The surface covered by this nanobody lay on a bacterial protein containing a LAGLIDADG homing endonuclease domain. It was formed largely by strands and their adjoining loops, with a helix contributing as well, and it mixed charged side chains with aromatic and aliphatic ones.

Target sequence: MDAFLSKEAFQMLLALSLISSTSNSDGLLIGHKRGHRFFVEKIFSSSKGFFPSLKKYYALNQAFDKKILGFFSFQTDDKKVKKILAPFAYGKLFLQININKQKKMAFKSYIIDYEKEFFLSHIQLKSTK

Starting nanobody: QVQLQESGGGLVQPGGSLRLSCAASGSISSIRVLGWYRQPPGKQREWVATITQGGRTNYADSVKGRFAISRDNAKNTVYLQMNDLKPEDTAVYYCNAMPRTLESWGQGTQVTVSS

Backbone model:
């Protein structure tokens, strides 16, 4: 199981990285699955963490035809991660993004996994140039 | 806050094998994810392999079928068996422990694959 970041999604994340703030550093990954791979096609940034509330997450997922693949953050902390270590997010993707001094994005990619409790499990991320 | 110590690195010819070890200062039996990362010369640190508390393994495509991660909870040790080594496997290899969200890292061990 792995994830593929489309050129379009990569460019949207890059644009966010140039204007990032705590209110705009998080959001949703939108796309589809084929076999054992997530295809991230778009992102949806949020001013209130990954999503405003769980009720609104379900409404957004319905509005996106159940194509919410997961979450991303440029400014990850334990409080944010704990919000997605829960049943609703099981099997969803999480992209942790850091920006180095050369303005290049570095990714850590995870699945929200479960073994007696929820945790982050690594997966490989691939991208198009 | 477990402390991690890697060993078993060295110089090996292409096609050779090495077994890396990572000794933990405390119990690893409750740690959700244990893994190996590597940092090739001039490149960012990259994920290599993970093993969950339940024994499920996952590998980067570049090492799948050649590397095997394992854990010995009785010895508080994580292993990386590296077979059919290639020059592109040259890197500093780091052991990693993630109980939930906070990571602990070893100091690294150098692996050099060269003729």
């Amino acid at each position: 199981m792995d994830a593929f970041l489309s050129k379009e999604a990569f460019q949207m994340l890059l644009a966010l990285s140039l204007i990032s703030s705590t209110s705009n550093s998080d959001g949703l990954l939108i796309g589809h699955k084929r076999g054992h791979r997530f295809f991230v096609e778009k992102i949806f940034s949020s001013s209130k963490g990954f999503f405003p509330s769980l009720k609104k997450y379900y409404a957004l997922n319905q509005a996106f035809d159940k194509k919410i693949l997961g979450f991303f953050s440029f400014q990850t902390d334990d409080k944010k991660v704990k919000k997605i270590l829960a049943p609703f997010a099981y099997g969803k993707l999480f992209l942790q993004i850091n920006i180095n001094k050369q303005k290049k994005m570095a990714f850590k990619s995870y699945i929200i996994d479960y073994e007696k409790e929820f945790f982050l499990s690594h997966i490989q991320l691939k991208s198009t140039k | 806050q477990v402390q991690l110590q890697e060993s078993g690195g060295g110089l090996v010819q292409p096609g050779g094998s090495l077994r890396l070890s990572c000794a933990a200062s405390g119990s690893i039996s409750s740690i959700r994810v244990l893994g190996w990362y590597r940092q090739p010369p001039g490149k960012q640190r990259e994920w290599v392999a993970t093993i969950t508390q339940g024994g499920r393994t996952n590998y980067a495509d570049s090492v799948k079928g050649r590397f095997a991660i394992s854990r010995d909870n009785a010895k508080n040790t994580v292993y990386l068996q590296m077979n059919d080594l290639k020059p592109e496997d040259t890197a500093v290899y780091y052991c990693n422990a993630m109980p939930r969200t906070l990571e602990s890292w070893g100091q690294g061990t150098q692996v050099t694959v060269s003729s």

Residues are numbered sequentially along each chain, not by an antibody convention. Every structure and binding outcome here was predicted from a model of the interface, and none was measured.

In the starting complex, the binder's CDR1 and CDR2 loops met the target segment from Asp113 to Phe119, its framework lay against His122 to Gln124, and CDR3 reached Tyr110, Leu120 and the helix bearing Asp78 and Val81. Each variant was made from, and compared with, the best design so far, called the reference.

The first mutation, Val33Leu, lengthened a CDR1 side chain that rested on the target's Phe119. When binding was assessed in the model, the variant bound less strongly than the reference. Leucine lay against the target's Ser121 instead, which suggested that the longer side chain could not keep valine's fit against the aromatic ring.

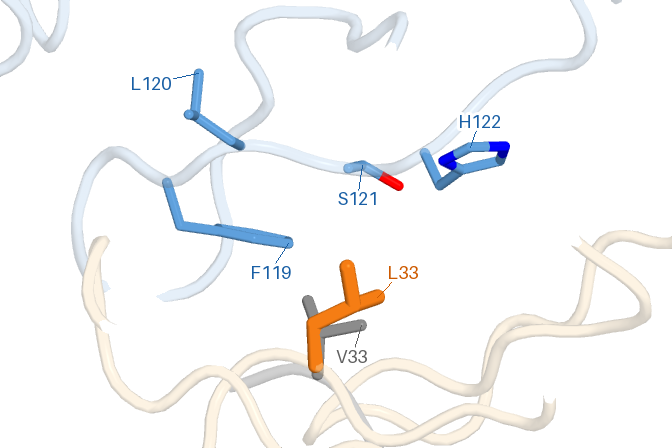
Val33Leu is shown near target Phe119, Leu120, Ser121 and His122, with the old side chain gray, the new one orange and the target's residues blue. Each close-up shows one of several predicted models, with close polar atoms joined by dashes; the description keeps to bonds found in a majority of the models.

Arg32Ser replaced a CDR1 arginine that lay along the target's Glu117 and Phe119 and formed a salt bridge with the glutamate. Given this mutation, the binder was expected to bind worse. Serine still touched Phe119 and made a hydrogen bond to Glu117, but a short neutral group was probably a poor substitute for the charge pair. The binder's Thr50 also lost contact with target His122.

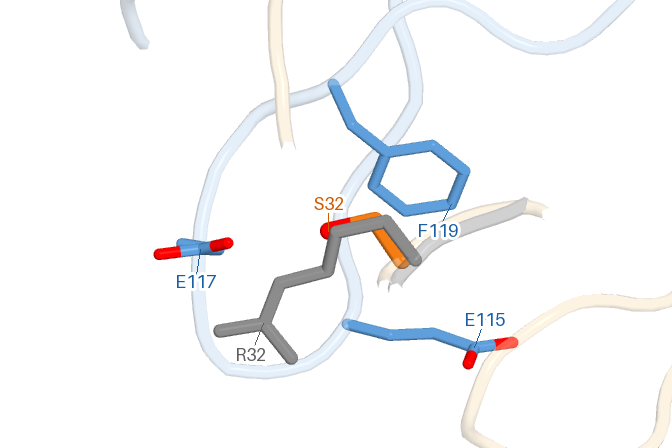
Arg32Ser is shown with target Glu115, Glu117 and Phe119.

Val33Pro and Gly54Thr together changed the valine on target Phe119 and a CDR2 glycine whose backbone was hydrogen-bonded to target Glu115. According to the prediction, this variant bound worse than the reference. Proline kept the Phe119 contact, while threonine retained the backbone bond and added packing and a hydrogen bond at Glu115. Neighboring CDR2 residues also gained contacts there, but the binder's Arg32, Trp47 and Thr50 parted from target Phe119, Ile123 and His122, respectively. These losses may have outweighed the local gains, though neither mutation could be blamed alone.

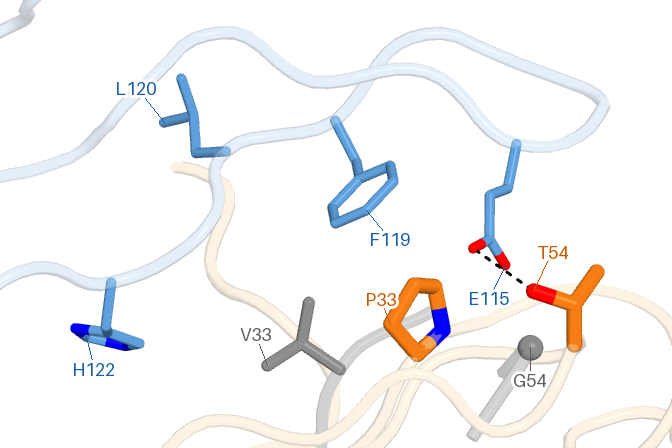
Val33Pro and Gly54Thr appear beside target Glu115, Phe119, Leu120 and His122.

Gly54Val, at the same Glu115-bonded glycine, was paired with Met98Ile, at a CDR3 methionine seated against the target's Tyr110 and Leu120. Modelled binding was far weaker than for the reference. The variant could not be placed reliably on the target, so no new contacts could be read. Both mutations introduced branching next to the backbone, which might have disturbed either loop.

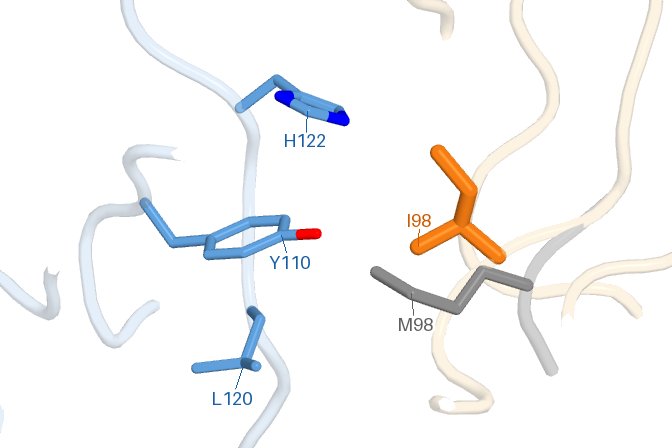
Met98Ile is shown with target Tyr110, Leu120 and His122.

Arg56Pro and Leu102Phe came next. The CDR2 arginine formed salt bridges with the target's Asp113 and Glu115, whereas the CDR3 leucine only grazed its Asp78. With these mutations, the binder was expected to bind far worse. No dependable arrangement of the complex emerged. Proline removed a positive charge and restricted the backbone, making it the more plausible cause, but its effect was not isolated.

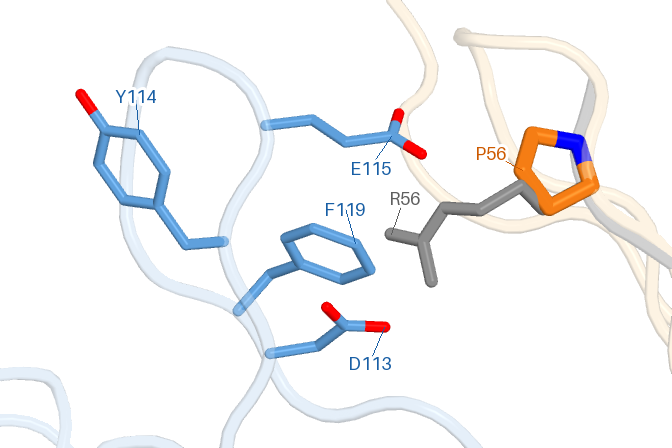
Arg56Pro is shown with target Asp113, Tyr114, Glu115 and Phe119, with the variant superimposed on the earlier design's pose.

Val33Ala shortened the side chain on target Phe119, and the accompanying Pro99Val changed a CDR3 residue that had no persistent contact with the target. The prediction had this variant binding far better than the reference. Alanine only brushed Phe119, and the new valine found no lasting partner. The gains lay elsewhere: the binder's Arg100 settled against target Glu117 and made a main-chain hydrogen bond with the backbone of target Leu120, while the backbone of binder Gln53 bonded to Glu115. Binder Thr50 lost its contact with His122.

A smaller residue at position 33, release of the proline's constraint, or both may have let the loops sit more favorably against the target strand. Both mutations were carried forward in the new reference.

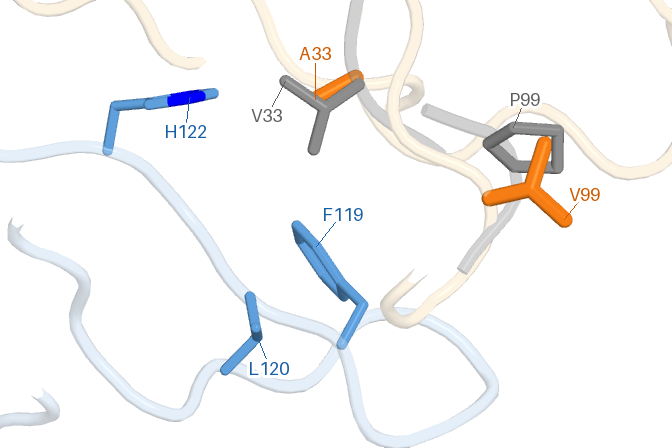
Val33Ala and Pro99Val appear with target Phe119, Leu120 and His122.

Gly54Lys and Thr101Glu placed charges at the glycine bonded to target Glu115 and at a CDR3 threonine that now touched target Val81, Leu85 and Leu120. When assessed in the model, the variant bound far less strongly than the reference. Lysine kept the backbone bond and leaned on Glu115. Glutamate lay against the target's Asp78, Val81 and Lys82, having left Leu85 and Leu120. Repulsion from Asp78 and the loss of nonpolar contact offered a likely explanation, although the lysine could have contributed.

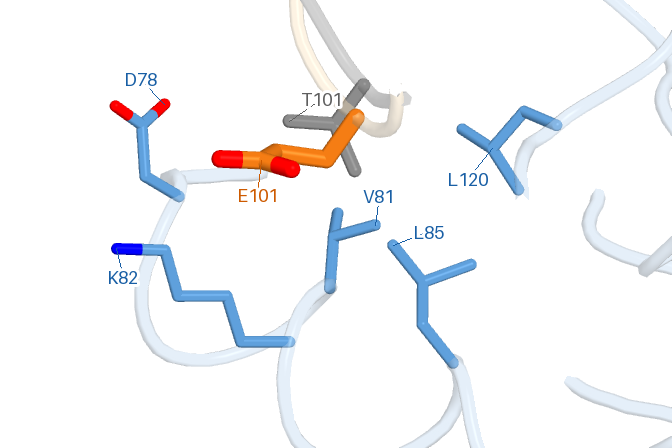
Thr101Glu is shown with target Asp78, Val81, Lys82, Leu85 and Leu120.

Thr52Gln extended a CDR2 residue that both hydrogen-bonded to the target's Glu115 and rested on its Phe119. Given glutamine here, the binder was expected to bind far worse. The model yielded no trustworthy bound position. Threonine holds a hydroxyl and a methyl group close to the backbone, and a long, flexible amide presumably could not serve both the acid and the ring.

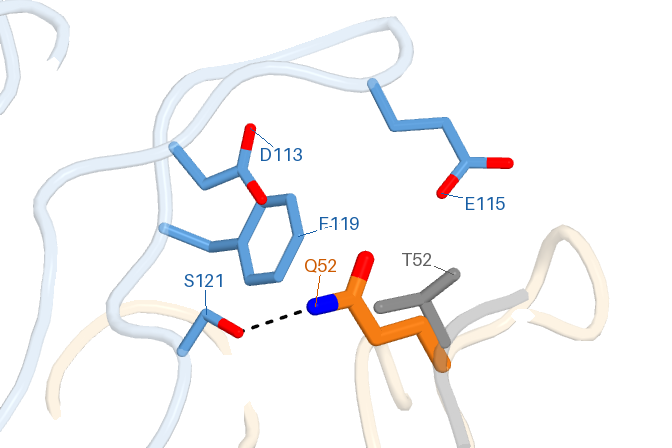
Thr52Gln appears beside target Asp113, Glu115, Phe119 and Ser121.

Thr101Trp put a large aromatic residue in place of the threonine touching target Val81, Leu85 and Leu120. According to the prediction, the variant bound better than the reference. Tryptophan kept those partners and also lay against target Asp78, forming a hydrogen bond with it. An indole, with a broad nonpolar face and an NH donor, seemed well suited to a hydrophobic patch bordered by an acid. Although the salt bridge between binder Glu103 and target Lys108 was lost, this variant became the reference.

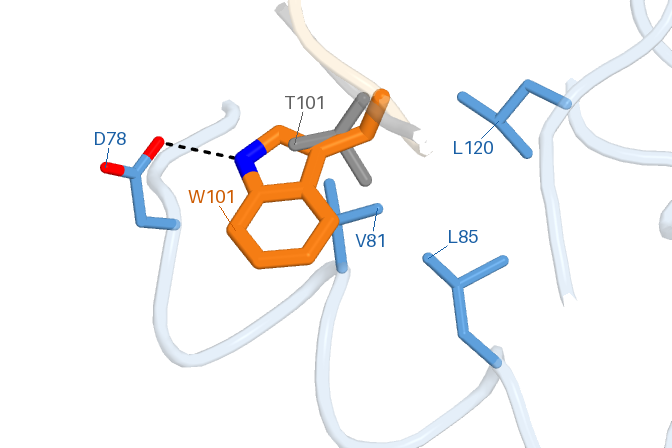
Thr101Trp is shown with target Asp78, Val81, Leu85 and Leu120.

Gly54Asn and Leu102Ser altered the glycine bonded to target Glu115 and the leucine that skimmed target Asp78. Computed binding was about as strong as for the reference, and neither mutation was kept. Asparagine preserved the backbone bond and added packing on Glu115, while serine made no sustained contact. Both positions apparently tolerated these polar residues, unless opposing effects had cancelled.

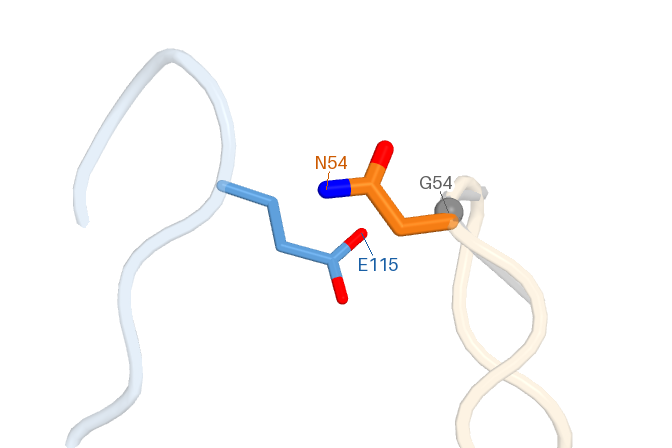
Gly54Asn is shown beside target Glu115.

Arg32Ala and Arg56Pro replaced the binder arginines that paired with the target's acids, the former with Glu117 and the latter with Asp113 and Glu115. With both mutations, the binder was expected to bind far worse. No credible docked structure was obtained. Loss of charge complementarity was a reasonable inference, in keeping with the earlier variants at these positions, though proline might also have distorted CDR2.

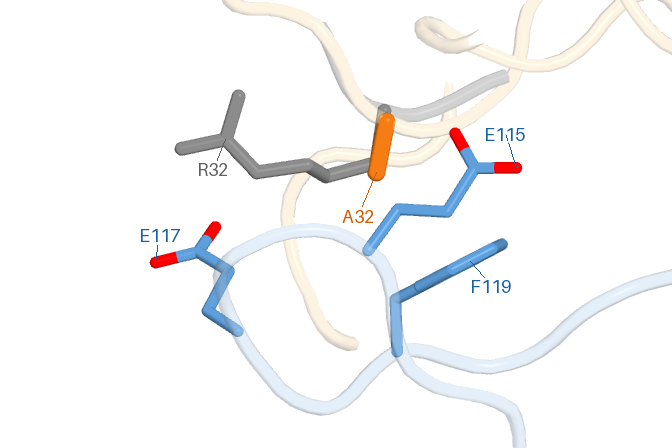
Arg32Ala appears with target Glu115, Glu117 and Phe119.

Arg56Phe changed only the arginine that bridged target Asp113 and Glu115 and lay along the latter. The prediction placed its binding below that of the reference. Phenylalanine made just a glancing contact with Glu115, and the binder's Thr52 came away from target Phe119. As a single mutation, it gave more direct evidence that this acidic site preferred a cation to aromatic bulk.

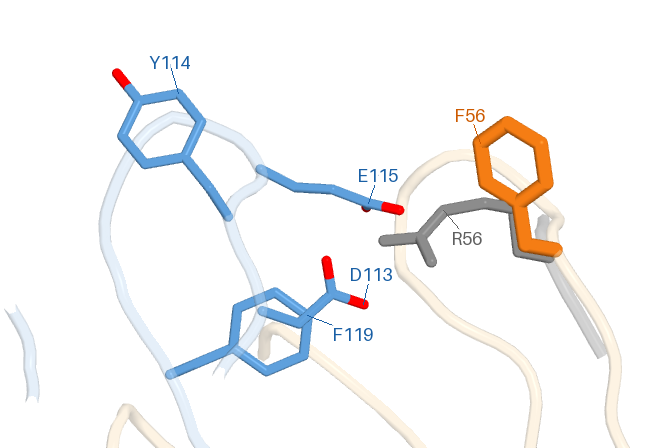
Arg56Phe is shown with target Asp113, Tyr114, Glu115 and Phe119.

Thr52Asn substituted a short amide for the threonine between target Glu115 and Phe119. Assessed in the model, this variant bound far less strongly than the reference. Asparagine hydrogen-bonded to Glu115 and pressed against it, but no longer rested on Phe119. The binder's Arg56 lost its salt bridge and packing with Glu115, although its Arg32 gained a bond to that residue's backbone. Together with the glutamine result, this suggested that hydrogen bonding alone was insufficient and that threonine's compact, partly nonpolar shape mattered.

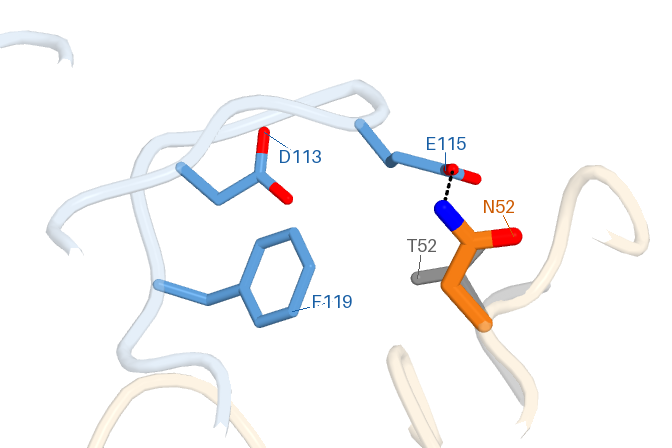
Thr52Asn appears beside target Asp113, Glu115 and Phe119.

Tyr59Asn removed a CDR2 ring that scarcely reached the target's Gln124. Given this mutation, the binder was expected to bind about as well as before, and the reference was retained. Asparagine had no stable contact with the target, so the tyrosine had probably contributed little.

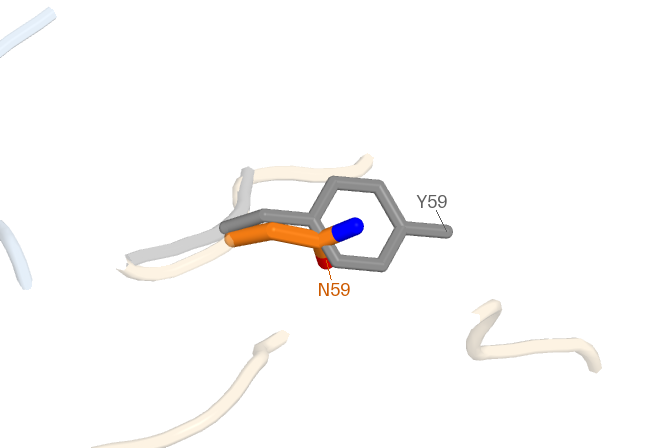
Tyr59Asn is shown with no target residue close enough to be drawn.

Ala33Gly and Arg56Lys changed the alanine that brushed target Phe119 and the arginine paired with target Asp113 and Glu115. According to the prediction, the variant bound worse than the reference. Glycine made no lasting contact, and lysine bridged only to Asp113, while the binder's Arg32 gained a hydrogen bond to the Glu115 backbone. Arginine's broad guanidinium group may have spanned the acids better than lysine's amine, but the added flexibility of glycine could also have played a part.

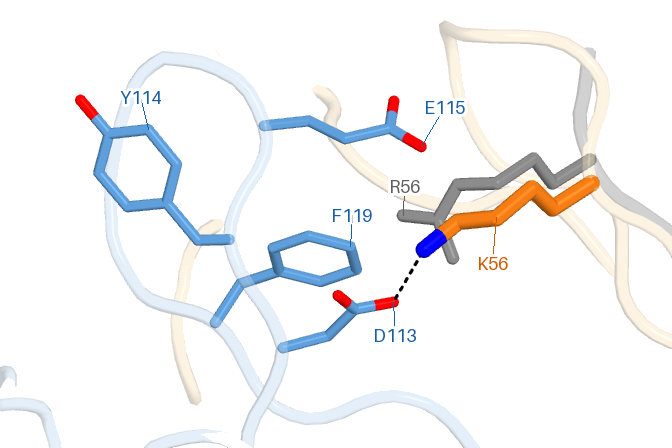
Arg56Lys is shown with target Asp113, Tyr114, Glu115 and Phe119.

Tyr59Glu introduced a negative charge at the tyrosine in marginal contact with target Gln124. In the model, the variant bound about as strongly as the reference, which stayed unchanged. Like asparagine, glutamate found no regular partner, consistent with a position at the periphery of the interface.

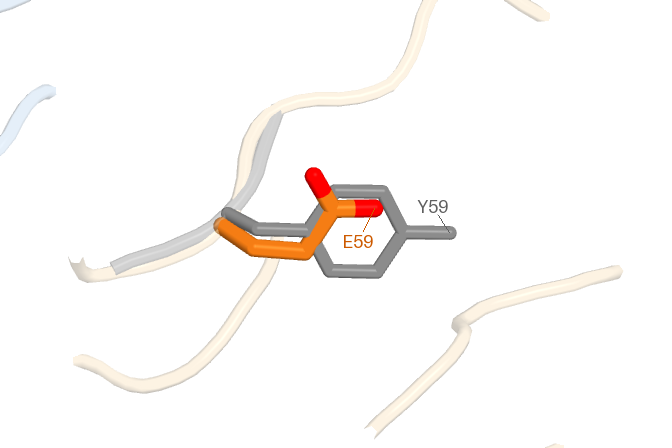
Tyr59Glu is shown without target residues, none being near enough to draw.

The best design overall carried Val33Ala, Pro99Val and Thr101Trp. It was predicted to bind far better than the starting nanobody, and its interface was modelled with confidence.

Final nanobody: QVQLQESGGGLVQPGGSLRLSCAASGSISSIRALGWYRQPPGKQREWVATITQGGRTNYADSVKGRFAISRDNAKNTVYLQMNDLKPEDTAVYYCNAMVRWLESWGQGTQVTVSS

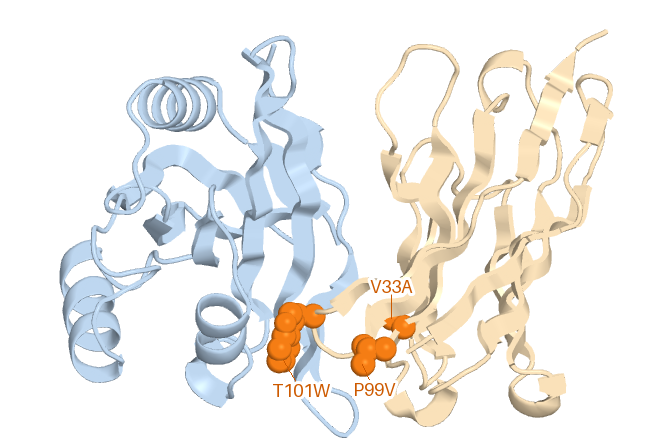
The whole final complex is shown with the target pale blue, the binder pale orange and the side chains changed by Val33Ala, Pro99Val and Thr101Trp as orange spheres.

The predictions favored a binder that answered the target's Asp113, Glu115 and Glu117 with arginines at positions 32 and 56, and that kept a compact threonine at 52 between Glu115 and Phe119. At binder position 101 they favored tryptophan, which covered target Val81, Leu85 and Leu120 while bonding to Asp78. Alanine at 33 and valine at 99 were favored as a pair, accompanied by a backbone bond from binder Arg100 to target Leu120. The binder's Tyr37 and Trp47 around target His122, and its Met98 on Tyr110 and Leu120, also supported the final interface, though none was varied alone.

Binder position 59 tolerated both replacements tried, and positions 54 and 102 accepted asparagine and serine together. The predictions argued against giving up either arginine, placing an amide at 52 or enlarging 33 to leucine. Less certainly, because the evidence came from paired mutations, they also disfavored proline at 56, branched replacements at 54 and 98, and an acid at 101 beside the target's Asp78.